Client: Which surface does the binder cover? The target is the PTS system fructose-specific EIIABC component from an unclassified Planctomycetota, possibly just one domain.

Target sequence: MLTRFTDLLSDDDVVLPLVAKDKWDAIEVLLRHIDAAGHVPAGQLGAYREAVLARERSMSTGMERGIAIPHAAVDGLDRLVGAFGVVKSSTGLAFDAIDAQPTTMVVLLLVPRNQKLQHISTLADIARLLSREEVRDAIVECAEPAGVWRVLASAENGD

Starting minibinder, 63 residues: DRFEELEAWVRENFKGEDEAFKRLAMRLFDFVNDRFNDASLSFIRKLVEILLFDIPYYRREEQ

Co-folded model of the target and the binder:
Amino acid sequence: MLTRFTDLLSDDDVVLPLVAKDKWDAIEVLLRHIDAAGHVPAGQLGAYREAVLARERSMSTGMERGIAIPHAAVDGLDRLVGAFGVVKSSTGLAFDAIDAQPTTMVVLLLVPRNQKLQHISTLADIARLLSREEVRDAIVECAEPAGVWRVLASAENGD
Amino acid sequence: DRFEELEAWVRENFKGEDEAFKRLAMRLFDFVNDRFNDASLSFIRKLVEILLFDIPYYRREEQ
């Protein structure tokens, strides 16, 4: 198995609540969180922003059940980094989801361009974990980032 | 049963693509489907679309 999702991120990568006016603002908030954590190489923030925005413009990552996974392959990273946002507002975010439901969980991923297998594996694992209703319900009810991370870690370990 | 629905979906959504691309779509579906228990077919198909879109992106960016 490639590196597990919960070994790539930690509770410091959870943004709760994610406060954003639209999906583009949500991406910006999460990207700035990744940058503030020191994960964006100097001078690359603008390129990473444009990569994620261009990727989302080309085909929305809004899935069913309130999940969106905006992401981009980028240069300058030696490992996948990301941020997990939980939208607490009752209205959620419009993410052009396939079921037309508002988005409540936004996972932004920046993937090293040369790590195609990690790219595929991580997107599939995130989608699998969040496809479970009990996982989504537990995340939405969390009051603190550490709670979200524990739910994700427990779910990945087969709970 | 899901295989038949996948074949129909691939024919409908990727009409202009060659057989190699369609085989890739089927392989990605098998990979994704093995990871899921009871996710809806539409959820799995959306993930496959996302991954298929990403794969050509990687090739173009390697230039």

Consultant: It covers parts of two helices and the nearby loops and strands, mainly using its own third helix. The target offers nonpolar side chains such as Met63, Ile120 and Ala127, alongside charged ones such as Arg55, Glu64 and Lys116. All structures and mutation effects here come from computer predictions, not measurements.

Client: Each round alters the template, the best design so far. How would you describe the impact of K46E on binding?

Consultant: Negative, most likely. Lys46, on the binder's third helix, hydrogen-bonds to the backbone of target Ser60 and rests against Met63 and Ile98. Glutamate keeps the packing and bonds to the backbone of target Glu64 instead, but brings two negative charges together, a plausible cost.

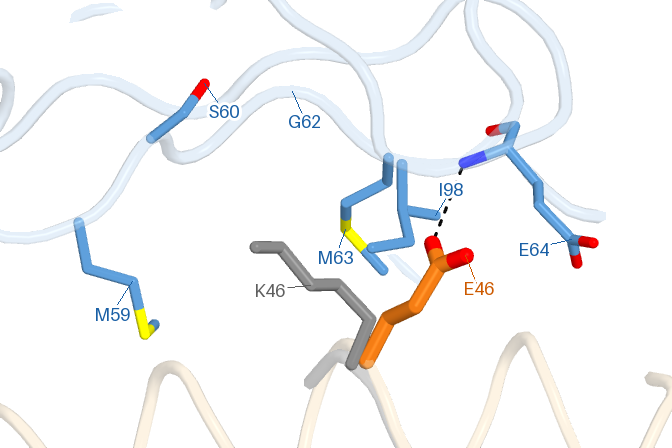
K46E near target Ser60, Met63 and Glu64, with the old side chain gray, the new one orange and target residues blue. Throughout, dashed lines are the polar contacts of just the one model drawn; the text follows the consensus of the predictions, so the two can differ.

Client: If E49Y goes into the binder, is the complex more or less stable?

Consultant: Less stable, by prediction. Glu49, on the same helix, lies against target Met59. An aromatic ring might suit methionine, but this variant has no reliable modelled placement, so the cause is unclear.

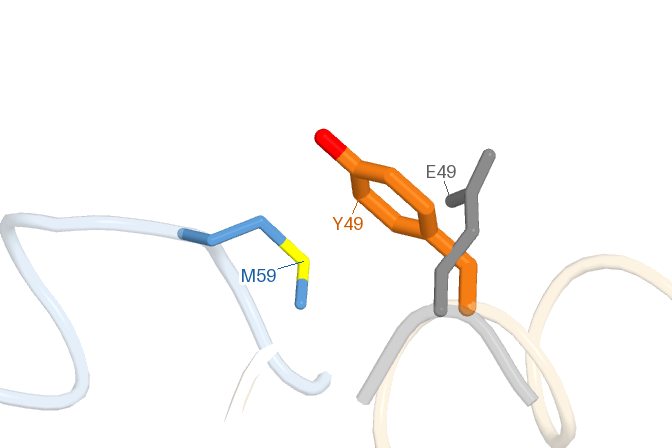
E49Y beside target Met59.

Client: Is R59Y bad news for binding?

Consultant: No, it's predicted to be good news, and it enters the template. Arg59, late in the third helix, has no lasting target contact. Tyrosine nestles against the target's Arg113, Lys116 and His119, hydrogen-bonding to the histidine, while binder Tyr58 trades the first two for Arg55. A neutral ring probably suits this positive patch better than another positive charge.

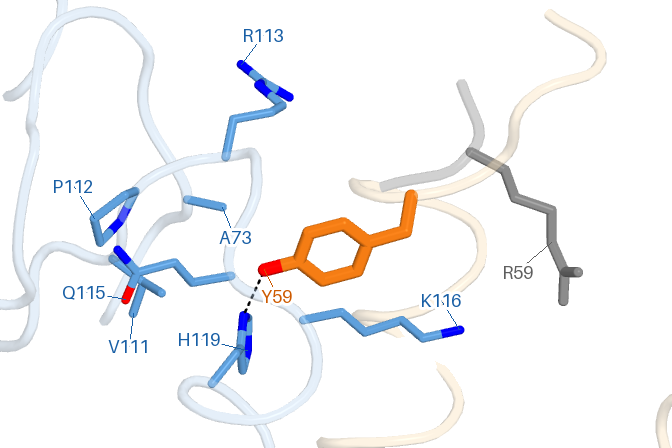
R59Y with target Arg113, Lys116 and His119.

Client: What impact does K46L have?

Consultant: Strongly negative, most likely, with no dependable binding arrangement. Leucine could in principle pack against target Met63 and Ile98, but cannot replace lysine's hydrogen bond to the Ser60 backbone. That suggests this loop needs a polar partner.

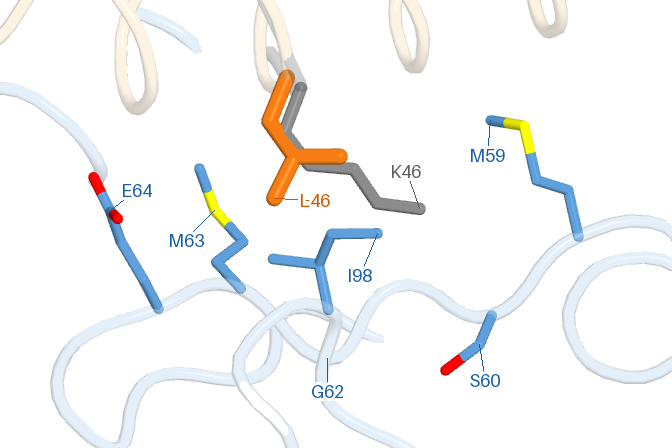
K46L near target Ser60, Met63 and Ile98.

Client: With L47V and I55A together, is the complex more or less stable?

Consultant: Much less stable, in the prediction. On the third helix, Leu47 covers target Leu123, Ala124 and Ala127, while Ile55 meets target Ile120. Shortening both may leave that nonpolar surface poorly filled, but the variant cannot be placed with confidence, and neither mutation can be singled out.

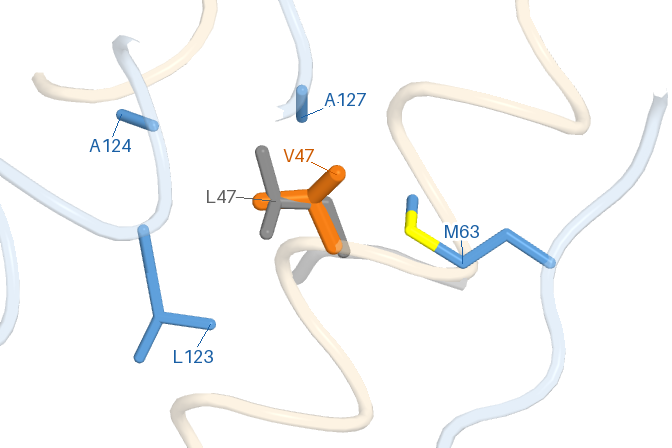
L47V with target Leu123, Ala124 and Ala127.

Client: Is the pair F36L and F53H bad news?

Consultant: No, good news is expected, and both are carried forward. In the binder's loop, Leu36 keeps phenylalanine's contacts with target Ala127 and Arg128 but loses Ser131. On the third helix, His53 still lies against target Arg55, Ser58 and Met59, and its polar ring adds a hydrogen bond to Ser58. That bond may help, though the credit belongs to the pair.

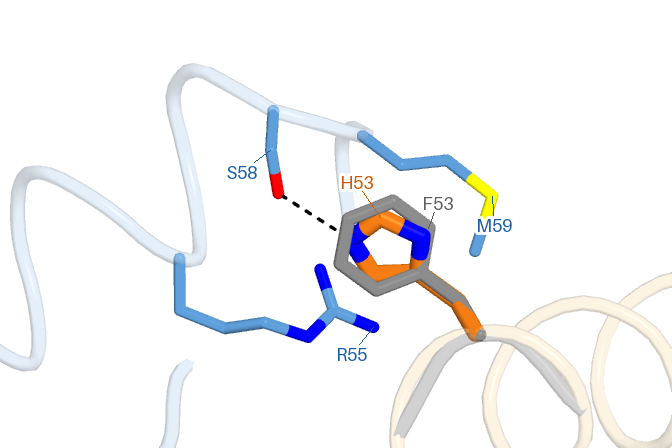
F53H with target Arg55, Ser58 and Met59.

Client: How would you describe the impact of R35N?

Consultant: Probably negative. In this template Arg35, on the binder's second helix, only grazes target Arg128, and so does asparagine. Binder Tyr59 loses touch with target Arg113, but the local contacts don't explain the result.

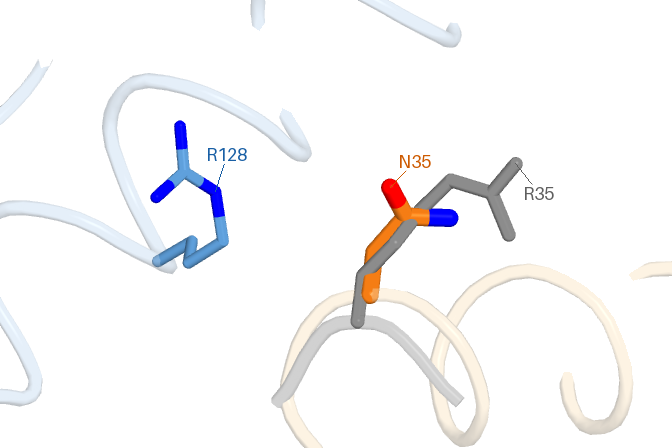
R35N beside target Arg128.

Client: Do K46Q and P56K make the complex more or less stable?

Consultant: More stable, as modelled, so both join the template. Gln46 gives up the bond to target Ser60, keeps the packing on Met63 and Ile98, and hydrogen-bonds to Glu64, including its backbone. A neutral amide can do so without glutamate's repulsion.

Binder position 56 has no persistent target contact before or after, but removing proline may regularize the helix, and neighboring Tyr57 now reaches target Arg55 and Ser58. Either mutation could be responsible.

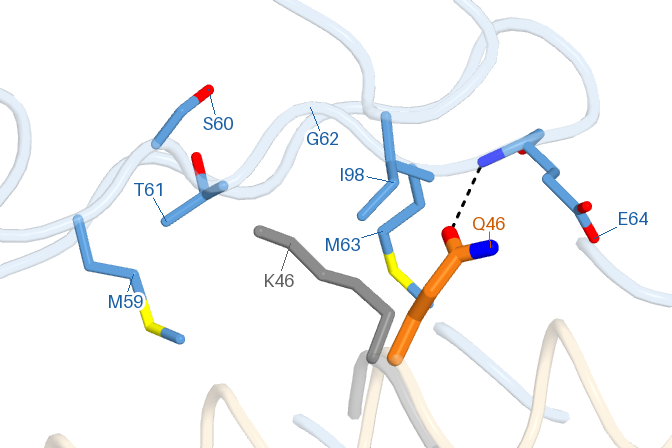
K46Q with target Met63, Glu64 and Ile98.

Client: Is Y57R bad news for binding?

Consultant: Neither good nor bad, by prediction, so tyrosine stays. Arginine still touches target Arg55 but loses Ser58, and binder Tyr58 loses its hydrogen bond to the backbone of target Ala73. Those losses appear tolerable here.

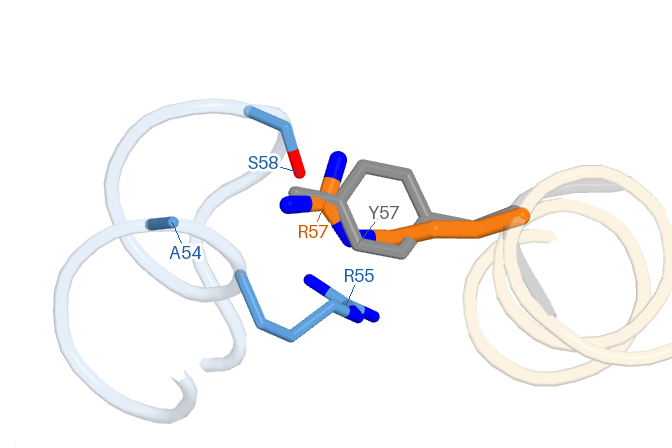
Y57R near target Arg55 and Ser58.

Client: What is the impact of A25G?

Consultant: Negative, most likely. Neither residue at this second-helix position holds a contact with the target. Glycine's flexibility tends to weaken helices, so the cost may lie in the binder's own fold.

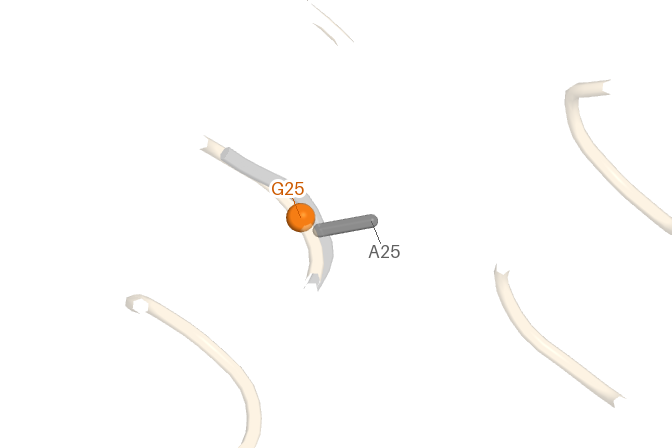
A25G, with no target residue close enough to draw.

Client: If L47K and Y58W go in, is the complex more or less stable?

Consultant: Far less stable, computationally, with no trustworthy docked structure. Lysine puts a charge where Leu47 meets nonpolar target Leu123, Ala124 and Ala127. Tyr58 fits against target Arg55, Ala72, Ala73 and His119 and bonds to the Ala73 backbone, whereas tryptophan is bulkier and lacks its hydroxyl. Either change, or both, could explain the drop.

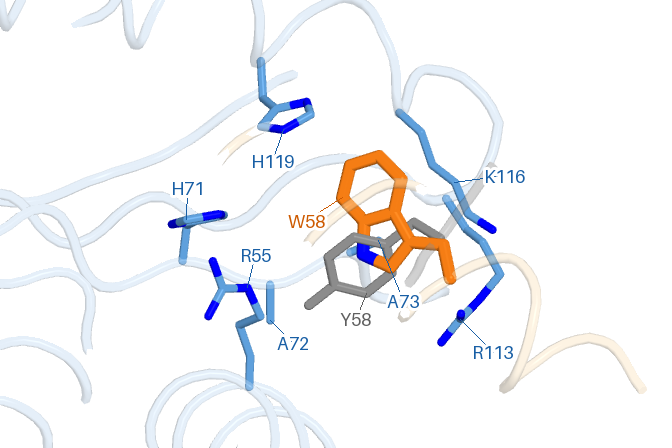
Y58W among target Arg55, Ala72, Ala73 and His119.

Client: Is F29A bad news?

Consultant: No, the prediction is good news, and the template takes it. Neither phenylalanine nor alanine at this second-helix position steadily touches the target, and binder Leu47 actually loses contact with target Leu123. The contacts don't account for the gain, which might reflect how the binder's helices settle together.

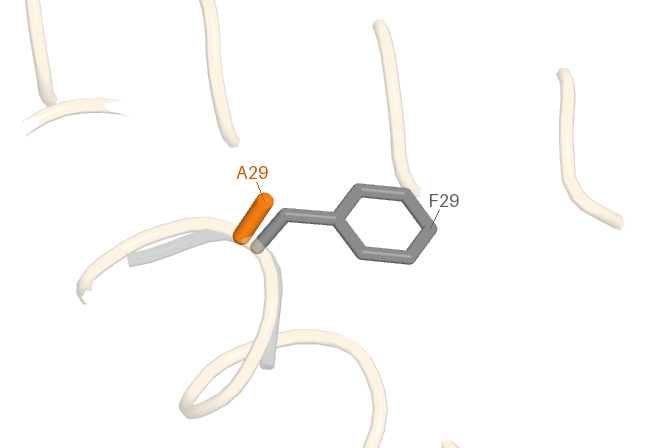
F29A, with no target residue near enough to show.

Client: How would you describe the combined impact of R35E and D38R?

Consultant: Negligible, most likely, and neither is kept. Binder Arg35 now forms a salt bridge with target Asp125 and leans on Arg128. Glutamate bridges to Arg128 instead but sits near the like-charged Asp125. In the binder's loop, Asp38 has no regular target partner, and arginine there approaches the positive target Arg132, adding no evident attraction.

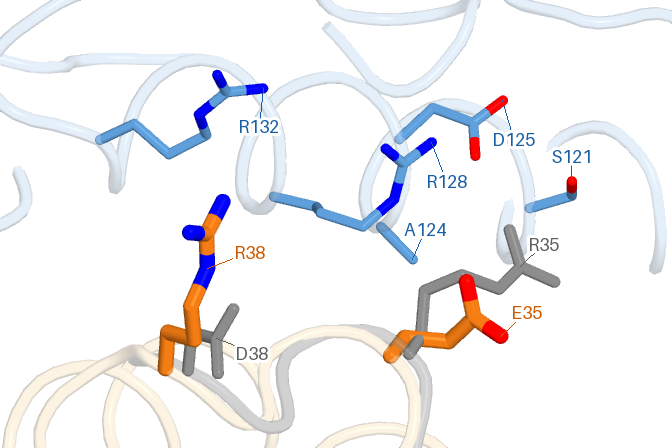
R35E and D38R near target Asp125, Arg128 and Arg132.

Client: Do Q46W and H53K leave the complex more or less stable?

Consultant: Less stable, the modelling suggests. Trp46 lies against target Met59, Met63 and Ile98 and bonds to the Gly62 backbone, but forfeits glutamine's hydrogen bonds to Glu64. Lys53 keeps histidine's neighbors, loses the bond to target Ser58 and puts a positive charge by Arg55. The lost bonds may matter, though the two effects cannot be separated.

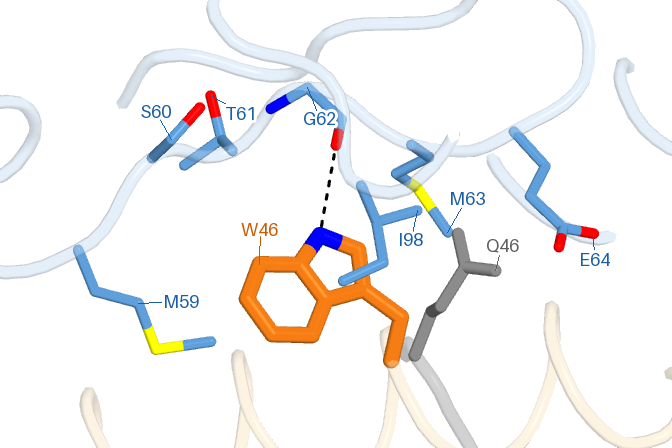
Q46W with target Met59, Gly62, Met63 and Glu64.

Client: Is E62L bad news for binding?

Consultant: Neither good nor bad is expected, so the template stands. Glu62, near the binder's C-terminus, forms a salt bridge with target Lys116, while leucine finds no stable partner. The bridge seems to contribute little, perhaps because water competes for it.

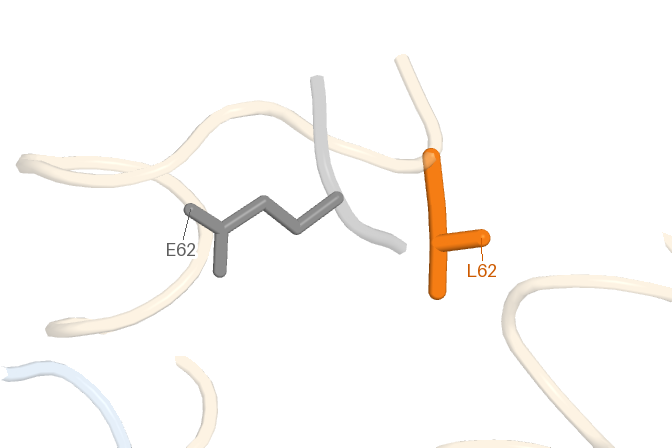
E62L, with the old binder laid onto the new pose and no target residue close enough to draw.

Client: What about the impact of R35E alone?

Consultant: Most likely negligible, so arginine remains. Again the salt bridge switches from target Asp125 to Arg128, with glutamate close to the negative Asp125. With opposite charges side by side, this spot apparently accommodates either sign.

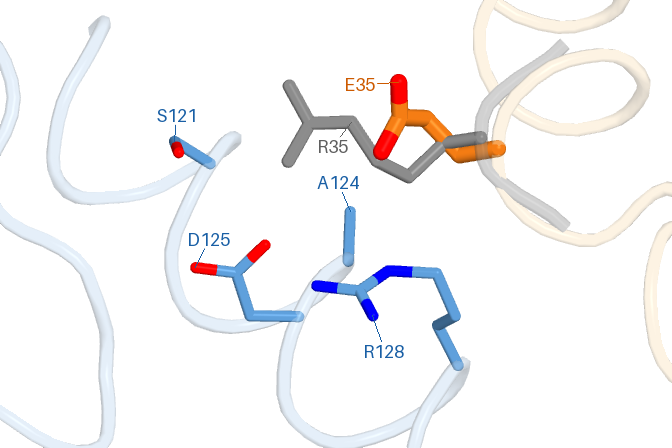
R35E with target Asp125 and Arg128.

Client: With E62S, is the complex more or less stable?

Consultant: About equally stable, by prediction, and it isn't adopted. Serine also gives up the bridge to target Lys116 without gaining a contact. Since small polar and larger nonpolar replacements fare alike, that bridge looks dispensable.

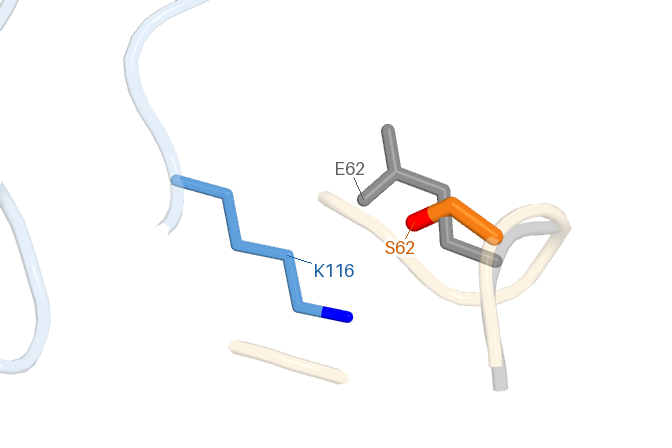
E62S near target Lys116.

Client: Is F31Y bad news?

Consultant: Neither good nor bad, as computed, so phenylalanine stays. Both rings rest against target Ile120 and Ala124 from the binder's second helix. The added hydroxyl finds no hydrogen-bond partner on the target, which may explain why little changes.

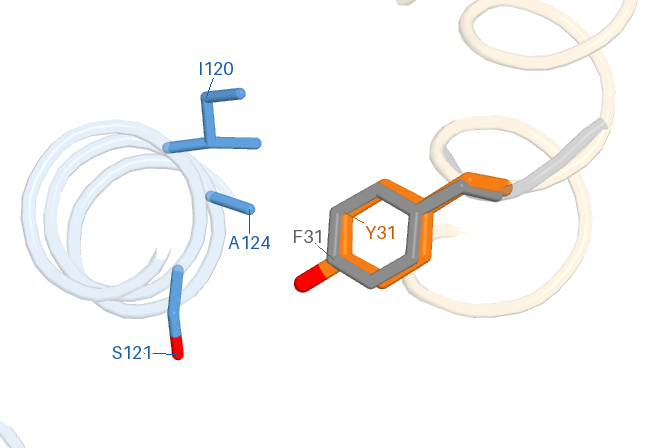
F31Y with target Ile120 and Ala124.

Client: Which design comes out best overall?

Consultant: The template carrying F29A, F36L, K46Q, F53H, P56K and R59Y. Its predicted binding is far better than the starting design's, and its interface is modelled with confidence.

Final sequence: DRFEELEAWVRENFKGEDEAFKRLAMRLADFVNDRLNDASLSFIRQLVEILLHDIKYYYREEQ

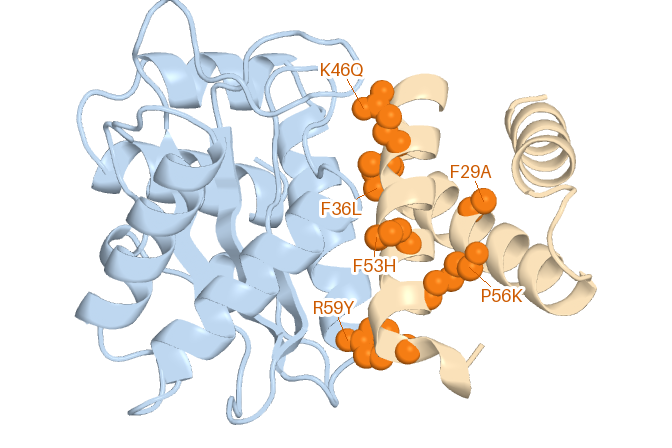
The whole final complex, with the target pale blue, the binder pale orange and side chains that differ from the start as orange spheres.

Client: So what does this target want from a binder?

Consultant: The predictions favor nonpolar packing flanked by hydrogen bonds. Binder Phe31, Leu47, Leu51 and Ile55 cover the target helix from Ile120 to Ala127, while Phe43 and Ile50 meet Met63. Binder Asp54 pairs with target Arg55, His71 and His119. Of these, positions 43, 50, 51 and 54 are never varied, so their importance rests on modelled contacts alone.

The clearest gain at the interface is tyrosine at binder position 59, against target Lys116 and His119. The predictions also favor neutral, polar glutamine at 46, facing target Glu64, and histidine at 53, beside target Ser58, though each arrives with a second mutation. Away from the target, they prefer alanine at 25 and 29. Binder positions 57 and 62 tolerate the replacements tried, and 31 accepts either ring.

They disfavor glutamate or leucine at binder position 46, tyrosine at 49, glycine at 25, and asparagine at 35, where either arginine or glutamate serves. Q46W with H53K is also disfavored, and the pairs to avoid most are L47V with I55A and L47K with Y58W.